Reading side-chain changes in a minibinder against the toxin CcdB

A binder for this site on CcdB, a toxin from Acetobacteraceae, had to cover hydrophobic side chains interspersed with polar groups and exposed backbone. Burying the former is generally favorable, while burying the latter costs energy unless they find hydrogen-bond partners. All the structures and binding effects described here were computed, not measured.

Target sequence: MPQFAIYRNPGRNRGIPFVVQIQSNRLERSVGRVVMPLVRRSGSALPDHPLTPHLHVEEEDVFANPLDLATVPATRLGAAFGILGKHDQGKIIRALGELVSKA

Starting binder, 77 residues: MSEKELIEDIISLFKRVEKAFQFIGEKAPPKRREFVSLFYESVKRNFSKVYYEDGDPKLARSYLEQILEILLTELNN

Here is the predicted structure of the unmutated complex.
């Protein structure tokens, strides 16, 4: 179960095209997966903030929203189509650290 | 696991998550405290949806366990 795997959002919210698995491999046998939504940006001049990092995924500009971590049954996610690159993983880790302290 | 044991485990996990958020909120600088509160409220809302609306206590337990791991990992490790 690859941490930072990217999935198409299984729901119908067209403003959230993707989700990223945040769950560590230590909990890979769990019935659910904690995911972070990647929210579509609509041509905004919104600055790249550490709490809502900007990413580029599948030709789309999105931001990660760590304030809305959800769970999805593992059986409903489908196949991941990629894994975040190391730079983007760092942005996600930094966003979580900004919320809860790095230490 | 019996239904009773599952509910007791959920209560225990919820208490641990609550304590973790309290600790984070006490340590957070003023600029971050609002975001910590928003994050905790989101976790409570998502838990309630899964537990009460979806009626899926096993998934709700899974959520709490994974949130707790995230909080503990970011706090100490």
């Amino acid at each position: 179960m690859p941490q930072f795997a990217i999935y198409r959002n299984p729901g119908r919210n067209r403003g959230i095209p993707f989700v990223v698995q945040i769950q560590s491999n230590r909990l890979e046998r769990s019935v659910g997966r904690v995911v972070m939504p990647l929210v579509r940006r609509s041509g905004s001049a919104l600055p790249d903030h550490p709490l809502t990092p900007h990413l580029h995924v599948e030709e789309e500009d999105v931001f990660a929203n760590p304030l809305d971590l959800a769970t999805v049954p593992a059986t409903r996610l489908g196949a991941a189509f990629g894994i975040l690159g190391k730079h983007d993983q760092g942005k996600i880790i930094r966003a979580l650290g900004e919320l809860v302290s790095k230490a | 696991m019996s239904e009773k044991e599952l509910i007791e485990d959920i209560i225990s996990l919820f208490k641990r998550v609550e304590k973790a958020f309290q600790f984070i909120g006490e340590k957070a600088p003023p600029k971050r405290r609002e975001f910590v509160s928003l994050f905790y409220e989101s976790v409570k809302r998502n838990f309630s949806k899964v537990y009460y609306e979806d009626g899926d206590p096993k998934l709700a337990r899974s959520y709490l366990e994974q949130i707790l791991e995230i909080l503990l990992t970011e706090l100490n490790n």

The binder had three helices, with the second and third supplying most of the contacts. Each trial was compared with the parent sequence, meaning the best design up to that point.

The first trial was I70D, at a helix 3 isoleucine that rested against target I22. Predicted binding after I70D was far weaker. No reliable bound arrangement emerged, plausibly because a carboxylate is costly to bury among hydrophobic side chains.

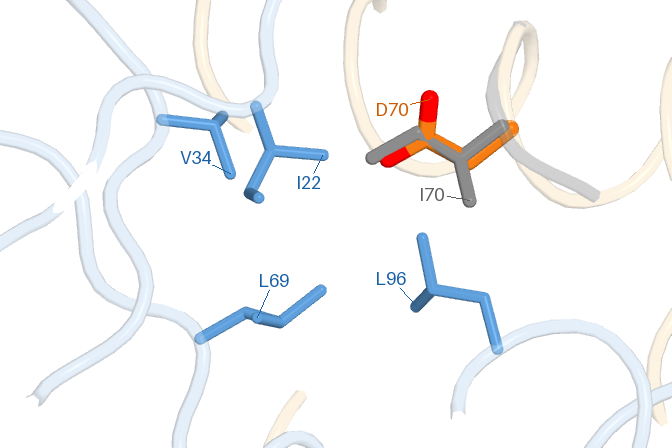
I70D overlaid on the parent pose near target I22, V34, L69 and L96, with the old side chain gray, the new one orange and target residues blue. Dashes in these pictures mark polar contacts in a single prediction; the description keeps to bonds found in a majority of the models.

K27I replaced a helix 1 lysine that had no lasting target contact. Introducing it gave a predicted improvement in binding, and it entered the parent sequence. The isoleucine only grazed target V100, but binder L75 gained contact with that valine as F39 lost it, and binder R32 reached target L99. The benefit may have come from resettling the neighboring side chains.

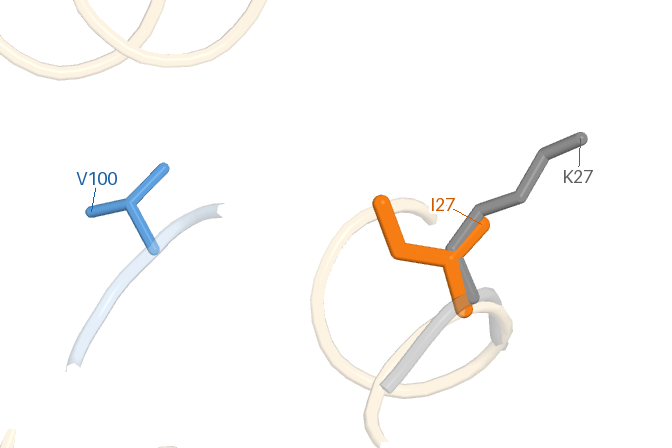
K27I beside target V100.

In K19D+E65I+E74T, binder K19 had been clear of the target, while E65 lay against target L27 and E74 against target L96 and V100. Next to the parent sequence, this variant was predicted to bind about equally well, and it was not kept. D19 stayed clear, I65 just brushed target L27, and binder S62 lost its hydrogen bond to target S30. T74 kept both hydrophobic partners, suggesting that the charge was dispensable there.

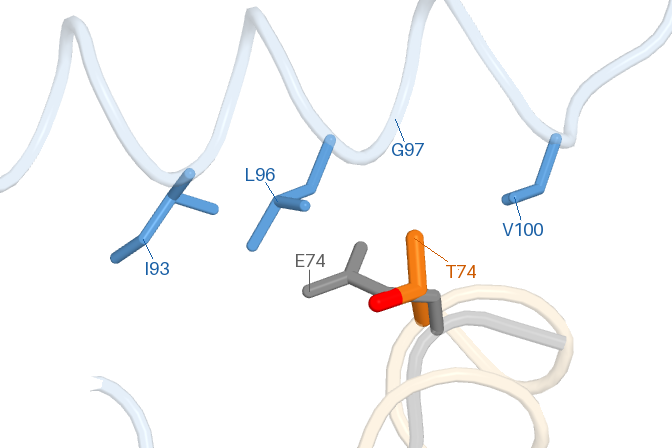
E74T with target I93, L96, G97 and V100.

A28I enlarged a loop alanine that made no regular contact with the target. Computed binding after this change was weaker. The isoleucine skimmed target L99, V100 and S101, and binder P29 reached target A103, but the R32 and L75 contacts gained with K27I disappeared. The extra bulk probably disturbed that packing.

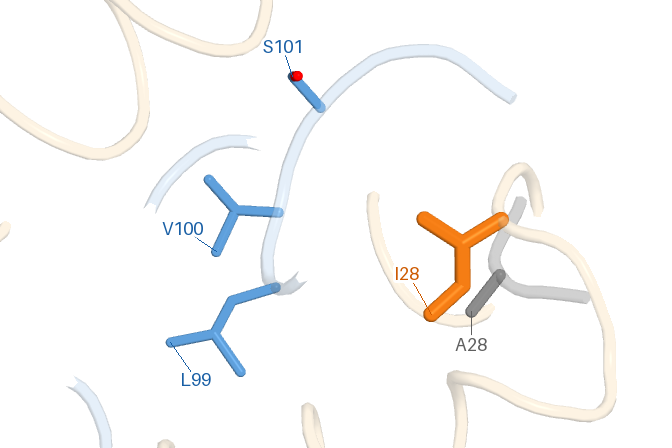
A28I near target L99, V100 and S101.

N46E+E74T changed a helix 2 asparagine lying against target A70, along with the glutamate touching target L96 and V100. The pair brought no real shift in predicted binding and was set aside. Both positions kept their partners, and E46 added contact with target T71, including a backbone hydrogen bond. Binder S42 and S62 lost hydrogen bonds to target D68 and S30, respectively, so gains and losses may have cancelled.

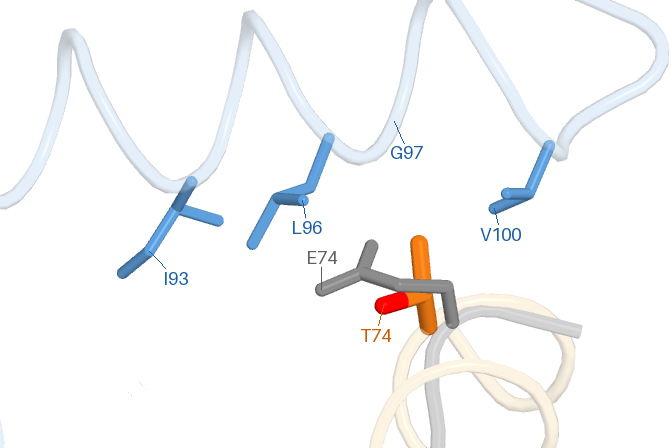
E74T alongside target I93, L96, G97 and V100.

I24L swapped a helix 1 isoleucine touching target V100 for its isomer. Against the parent sequence, the variant was predicted to bind far worse. Leucine still touched V100, although binder L75 no longer did. Moving the branch point may have upset the local fit, but the contacts hardly explained so large an effect.

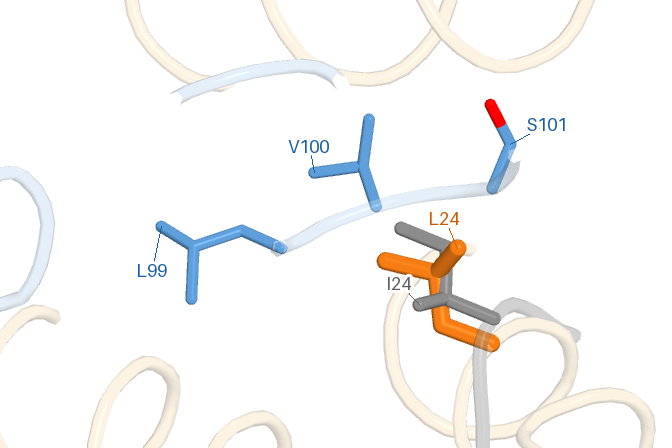
I24L with target L99, V100 and S101.

L38W+S42L+Q66Y altered binder L38, which brushed target L67, and S42, which hydrogen-bonded to the L67 backbone and to target D68. It also replaced Q66, which lay against target Q23, L27 and V34 and hydrogen-bonded to target S30 and the G32 and V34 backbone. Modelled binding afterward was much weaker, with no dependable placement of the binder. Crowding and lost hydrogen bonds were both plausible causes, and no single change could be blamed.

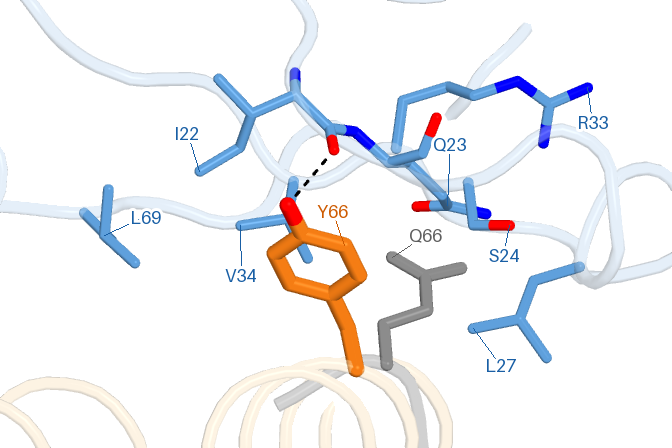
Q66Y among target I22, Q23, S24, L27, R33, V34 and L69.

For I67F+L75N+N77W, binder I67 had touched target L69, L75 had touched target V100, and the terminal N77 had been free. Introducing these produced a large decline in predicted binding. F67 still met target L69 and W77 reached target I93 and L96, but N75 left the interface and binder E74 lost target L96. Evidently the new tryptophan contacts did not offset the cost, which could have come from a polar residue at 75 or from bulk elsewhere.

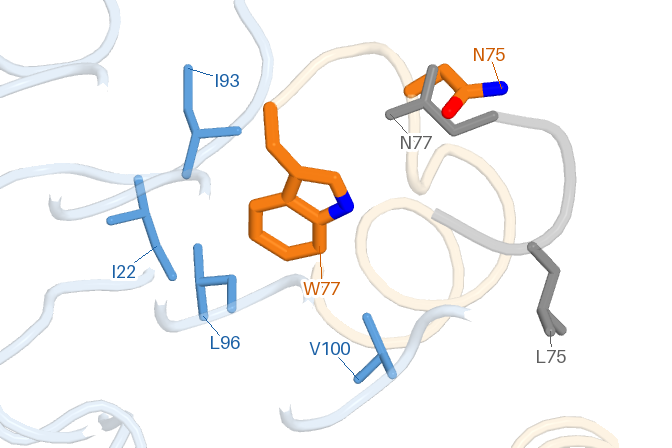
N77W and L75N near target I22, I93, L96 and V100, with the old binder overlaid on the new pose.

V36S+N46E+Q66G changed binder V36, which grazed target L99, N46, which rested on target A70, and Q66, with its hydrogen bonds to target S30, G32 and V34. Compared with the parent sequence, this variant was predicted to bind far better, and all three changes were carried forward. S36 still grazed L99, E46 bonded to the target T71 backbone, and G66 only lightly touched target Q23, L27 and V34. Binder P29, E69 and I70 gained contacts with target K102, S24 and L96, respectively.

Glycine usually destabilizes a helix, but removing the glutamine may have let helix 3 seat more comfortably. N46E had done little in its earlier pairing, which pointed toward the other two changes without isolating either.

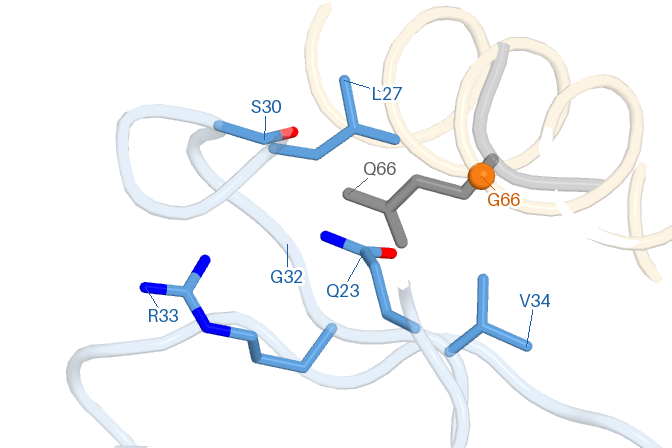
Q66G facing target Q23, L27, S30, G32, R33 and V34.

I27T+L59Q put polar residues in place of binder I27, now against target K102, and L59, against target T71 and P73. Predicted binding after the pair was about the same, so the parent sequence stood. T27 merely brushed target A103, while Q59 kept P73 and hydrogen-bonded to T71. Glutamine seemed able to trade some hydrophobic contact for a polar one.

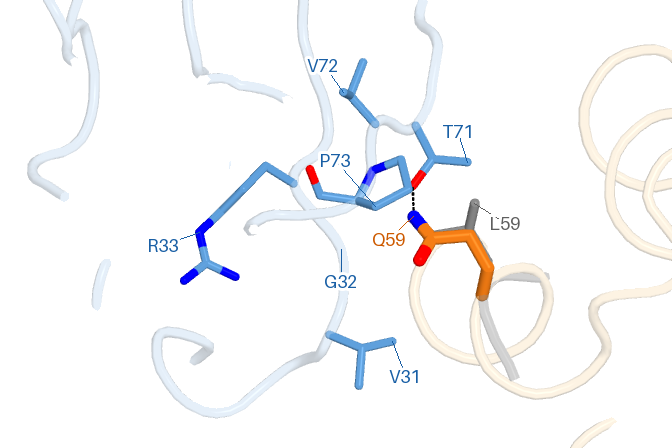
L59Q near target V31, G32, R33, T71, V72 and P73.

F39A+E46P+Y63F altered binder F39, which touched target L69 and L99, and E46 and Y63, which both touched target A70 and bonded to the backbone of target T71 and L69, respectively. Introducing them brought a steep fall in computed binding. A39 kept only L99, P46 just grazed L69, and F63 still lay against A70 and T71 but had no hydroxyl to offer. Lost packing, lost hydrogen bonds and a proline within helix 2 could each have contributed.

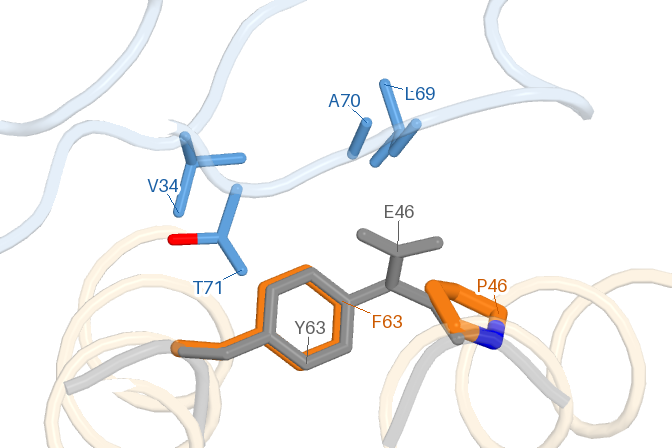
Y63F and E46P with target V34, L69, A70 and T71.

P57K replaced a helix 3 proline that stood clear of the target. Beside the parent sequence, the variant was expected to bind about as well and was not adopted. The lysine also stayed clear, which probably explained the tolerance, although binder P29 and E65 lost touch with target K102 and L27, respectively.

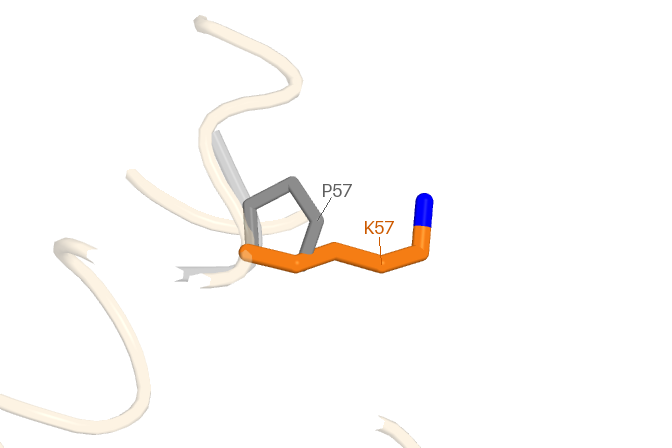
P57K, with no target residue close enough to be drawn.

L59A+Y63M changed the leucine against target T71 and P73 and the tyrosine that covered target A70 and T71 while bonding to the L69 backbone. Predicted binding afterward was far weaker. No convincing complex formed, perhaps because shrinking residues one helical turn apart left this stretch of the target poorly covered.

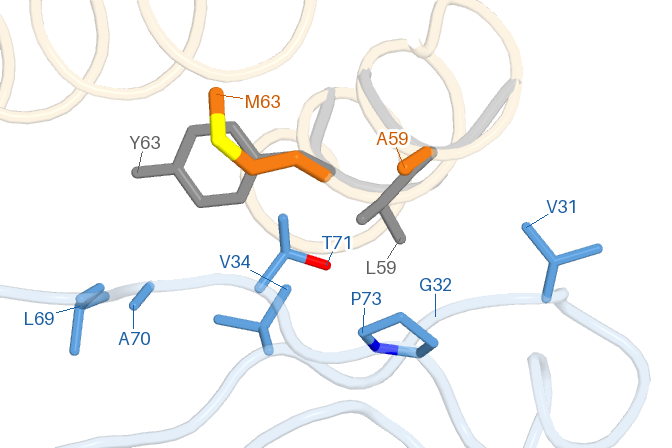
Y63M and L59A overlaid on the parent pose near target V31, V34, L69, A70, T71 and P73.

I70Y replaced the isoleucine that by now nestled among target I22, V34 and L96. Introducing it caused a large drop in modelled binding. The binder shifted, leaving the tyrosine grazing target I16, and binder Y63 and I67 lost their hold on target L69. Together with I70D, this suggested a pocket suited to a compact aliphatic side chain.

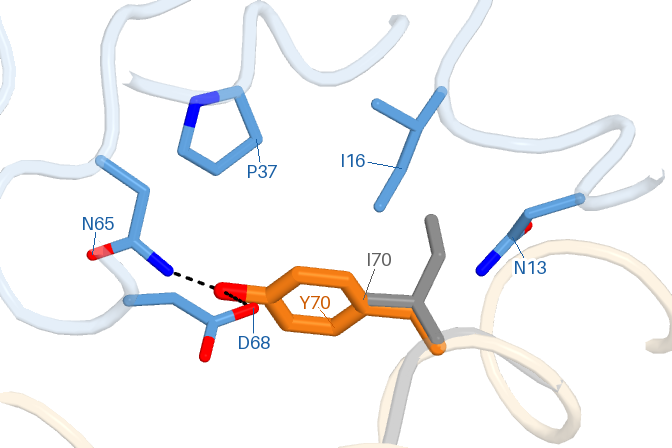
I70Y near target N13, I16, P37, N65 and D68, with the old binder overlaid on the new pose.

I27V trimmed the isoleucine touching target K102. Relative to the parent sequence, the variant was predicted to bind about equally well, and isoleucine stayed. Valine kept the contact, though binder P29 lost it. Since threonine had also been tolerated, an uncharged, branched side chain seemed sufficient here.

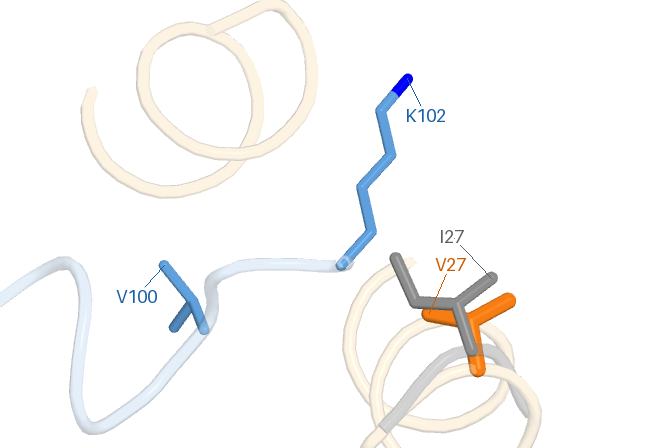
I27V beside target V100 and K102.

E46Q+E74T removed two binder charges, one beside target A70 and T71 and the other against target L96 and V100. Computed binding after the pair was stronger, and both joined the parent sequence. Q46 kept A70 without the T71 backbone bond, and T74 kept both its partners. Binder F39 regained target V100, and E69 hydrogen-bonded to the side chain and backbone of target S24. Burying less charge may have helped, but E74T had appeared in two neutral variants, so the credit could not be divided.

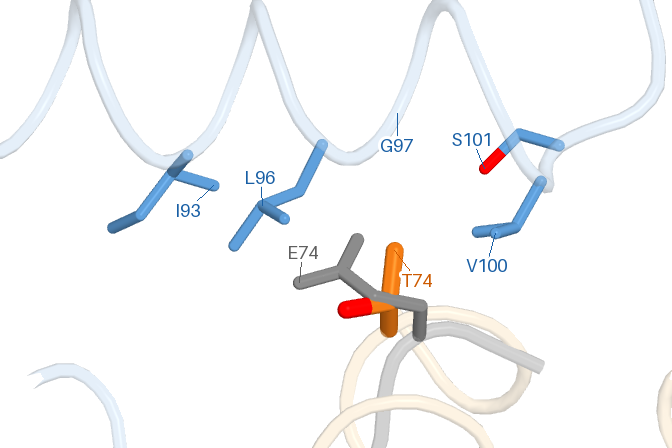
E74T near target I93, L96, G97, V100 and S101.

Q46V replaced the glutamine resting on target A70. Introducing it left predicted binding essentially unchanged, and glutamine was retained. Valine only skimmed target L69, implying that the A70 contact from this position mattered little.

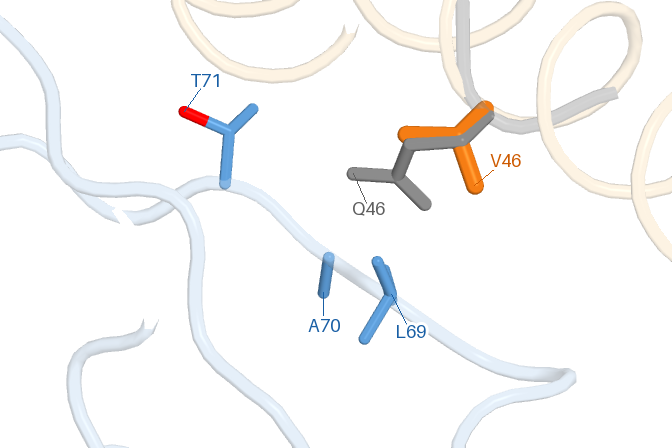
Q46V with target L69, A70 and T71.

F35G+K58G+T74D changed binder F35, against target L51, K58, which brushed target V31, and T74, against target L96 and V100. Next to the parent sequence, the variant was predicted to bind worse. G35 only grazed target L67 and L99, G58 still brushed V31, D74 lost its partners, and binder E69 lost its bonds to target S24. Aspartate has less nonpolar surface than threonine or glutamate, but the missing ring and two new helical glycines were also suspects.

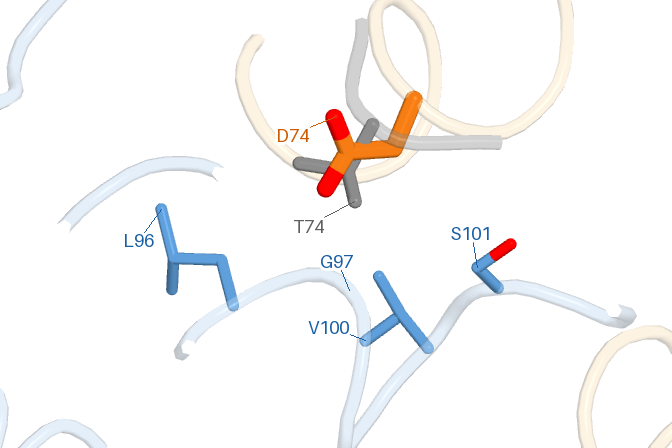
T74D near target L96, G97, V100 and S101.

L59F enlarged the leucine touching target T71 and P73. Predicted binding after L59F was much weaker. The ring kept those contacts and added target V31, G32 and V72, so the contacts alone did not explain the loss. Since the more flexible glutamine had been tolerated, a rigid ring may have fitted poorly.

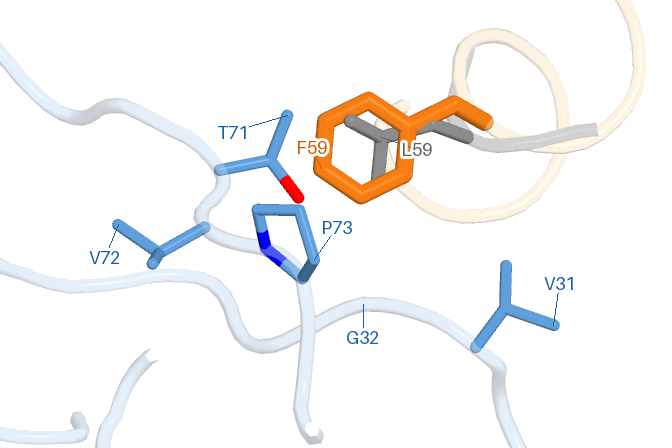
L59F among target V31, G32, T71, V72 and P73.

The best design overall was K27I+V36S+N46Q+Q66G+E74T, predicted to bind far better than the start, with a confidently modelled interface.

Final sequence: MSEKELIEDIISLFKRVEKAFQFIGEIAPPKRREFSSLFYESVKRQFSKVYYEDGDPKLARSYLEGILEILLTTLNN

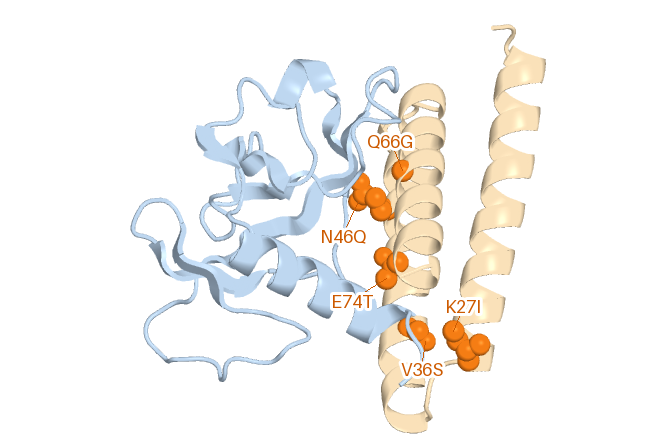
The final complex, with the target pale blue, the binder pale orange and side chains that differ from the start as orange spheres.

The predictions favored closely fitted hydrophobic side chains across target I22, V34, L69, L96, L99 and V100. The clearest preferences were isoleucine at binder positions 24 and 70 and leucine at 59, where glutamine also appeared acceptable. Binder F35, F39, I67 and L75 added hydrophobic cover, while S42, S62 and Y63 hydrogen-bonded to target backbone and E69 to target S24. These looked worth keeping, though none was tested alone.

The predictions also favored an uncharged, branched residue at binder position 27 and, as parts of combinations, serine at 36, glycine at 66 and threonine at 74. Positions 46 and 57 were fairly permissive. They argued against leucine at 24, added bulk at 28, aromatic rings at 59 or 70, and aspartate at 70 and possibly 74. On this surface, a good fit appeared to matter more than additional contacts.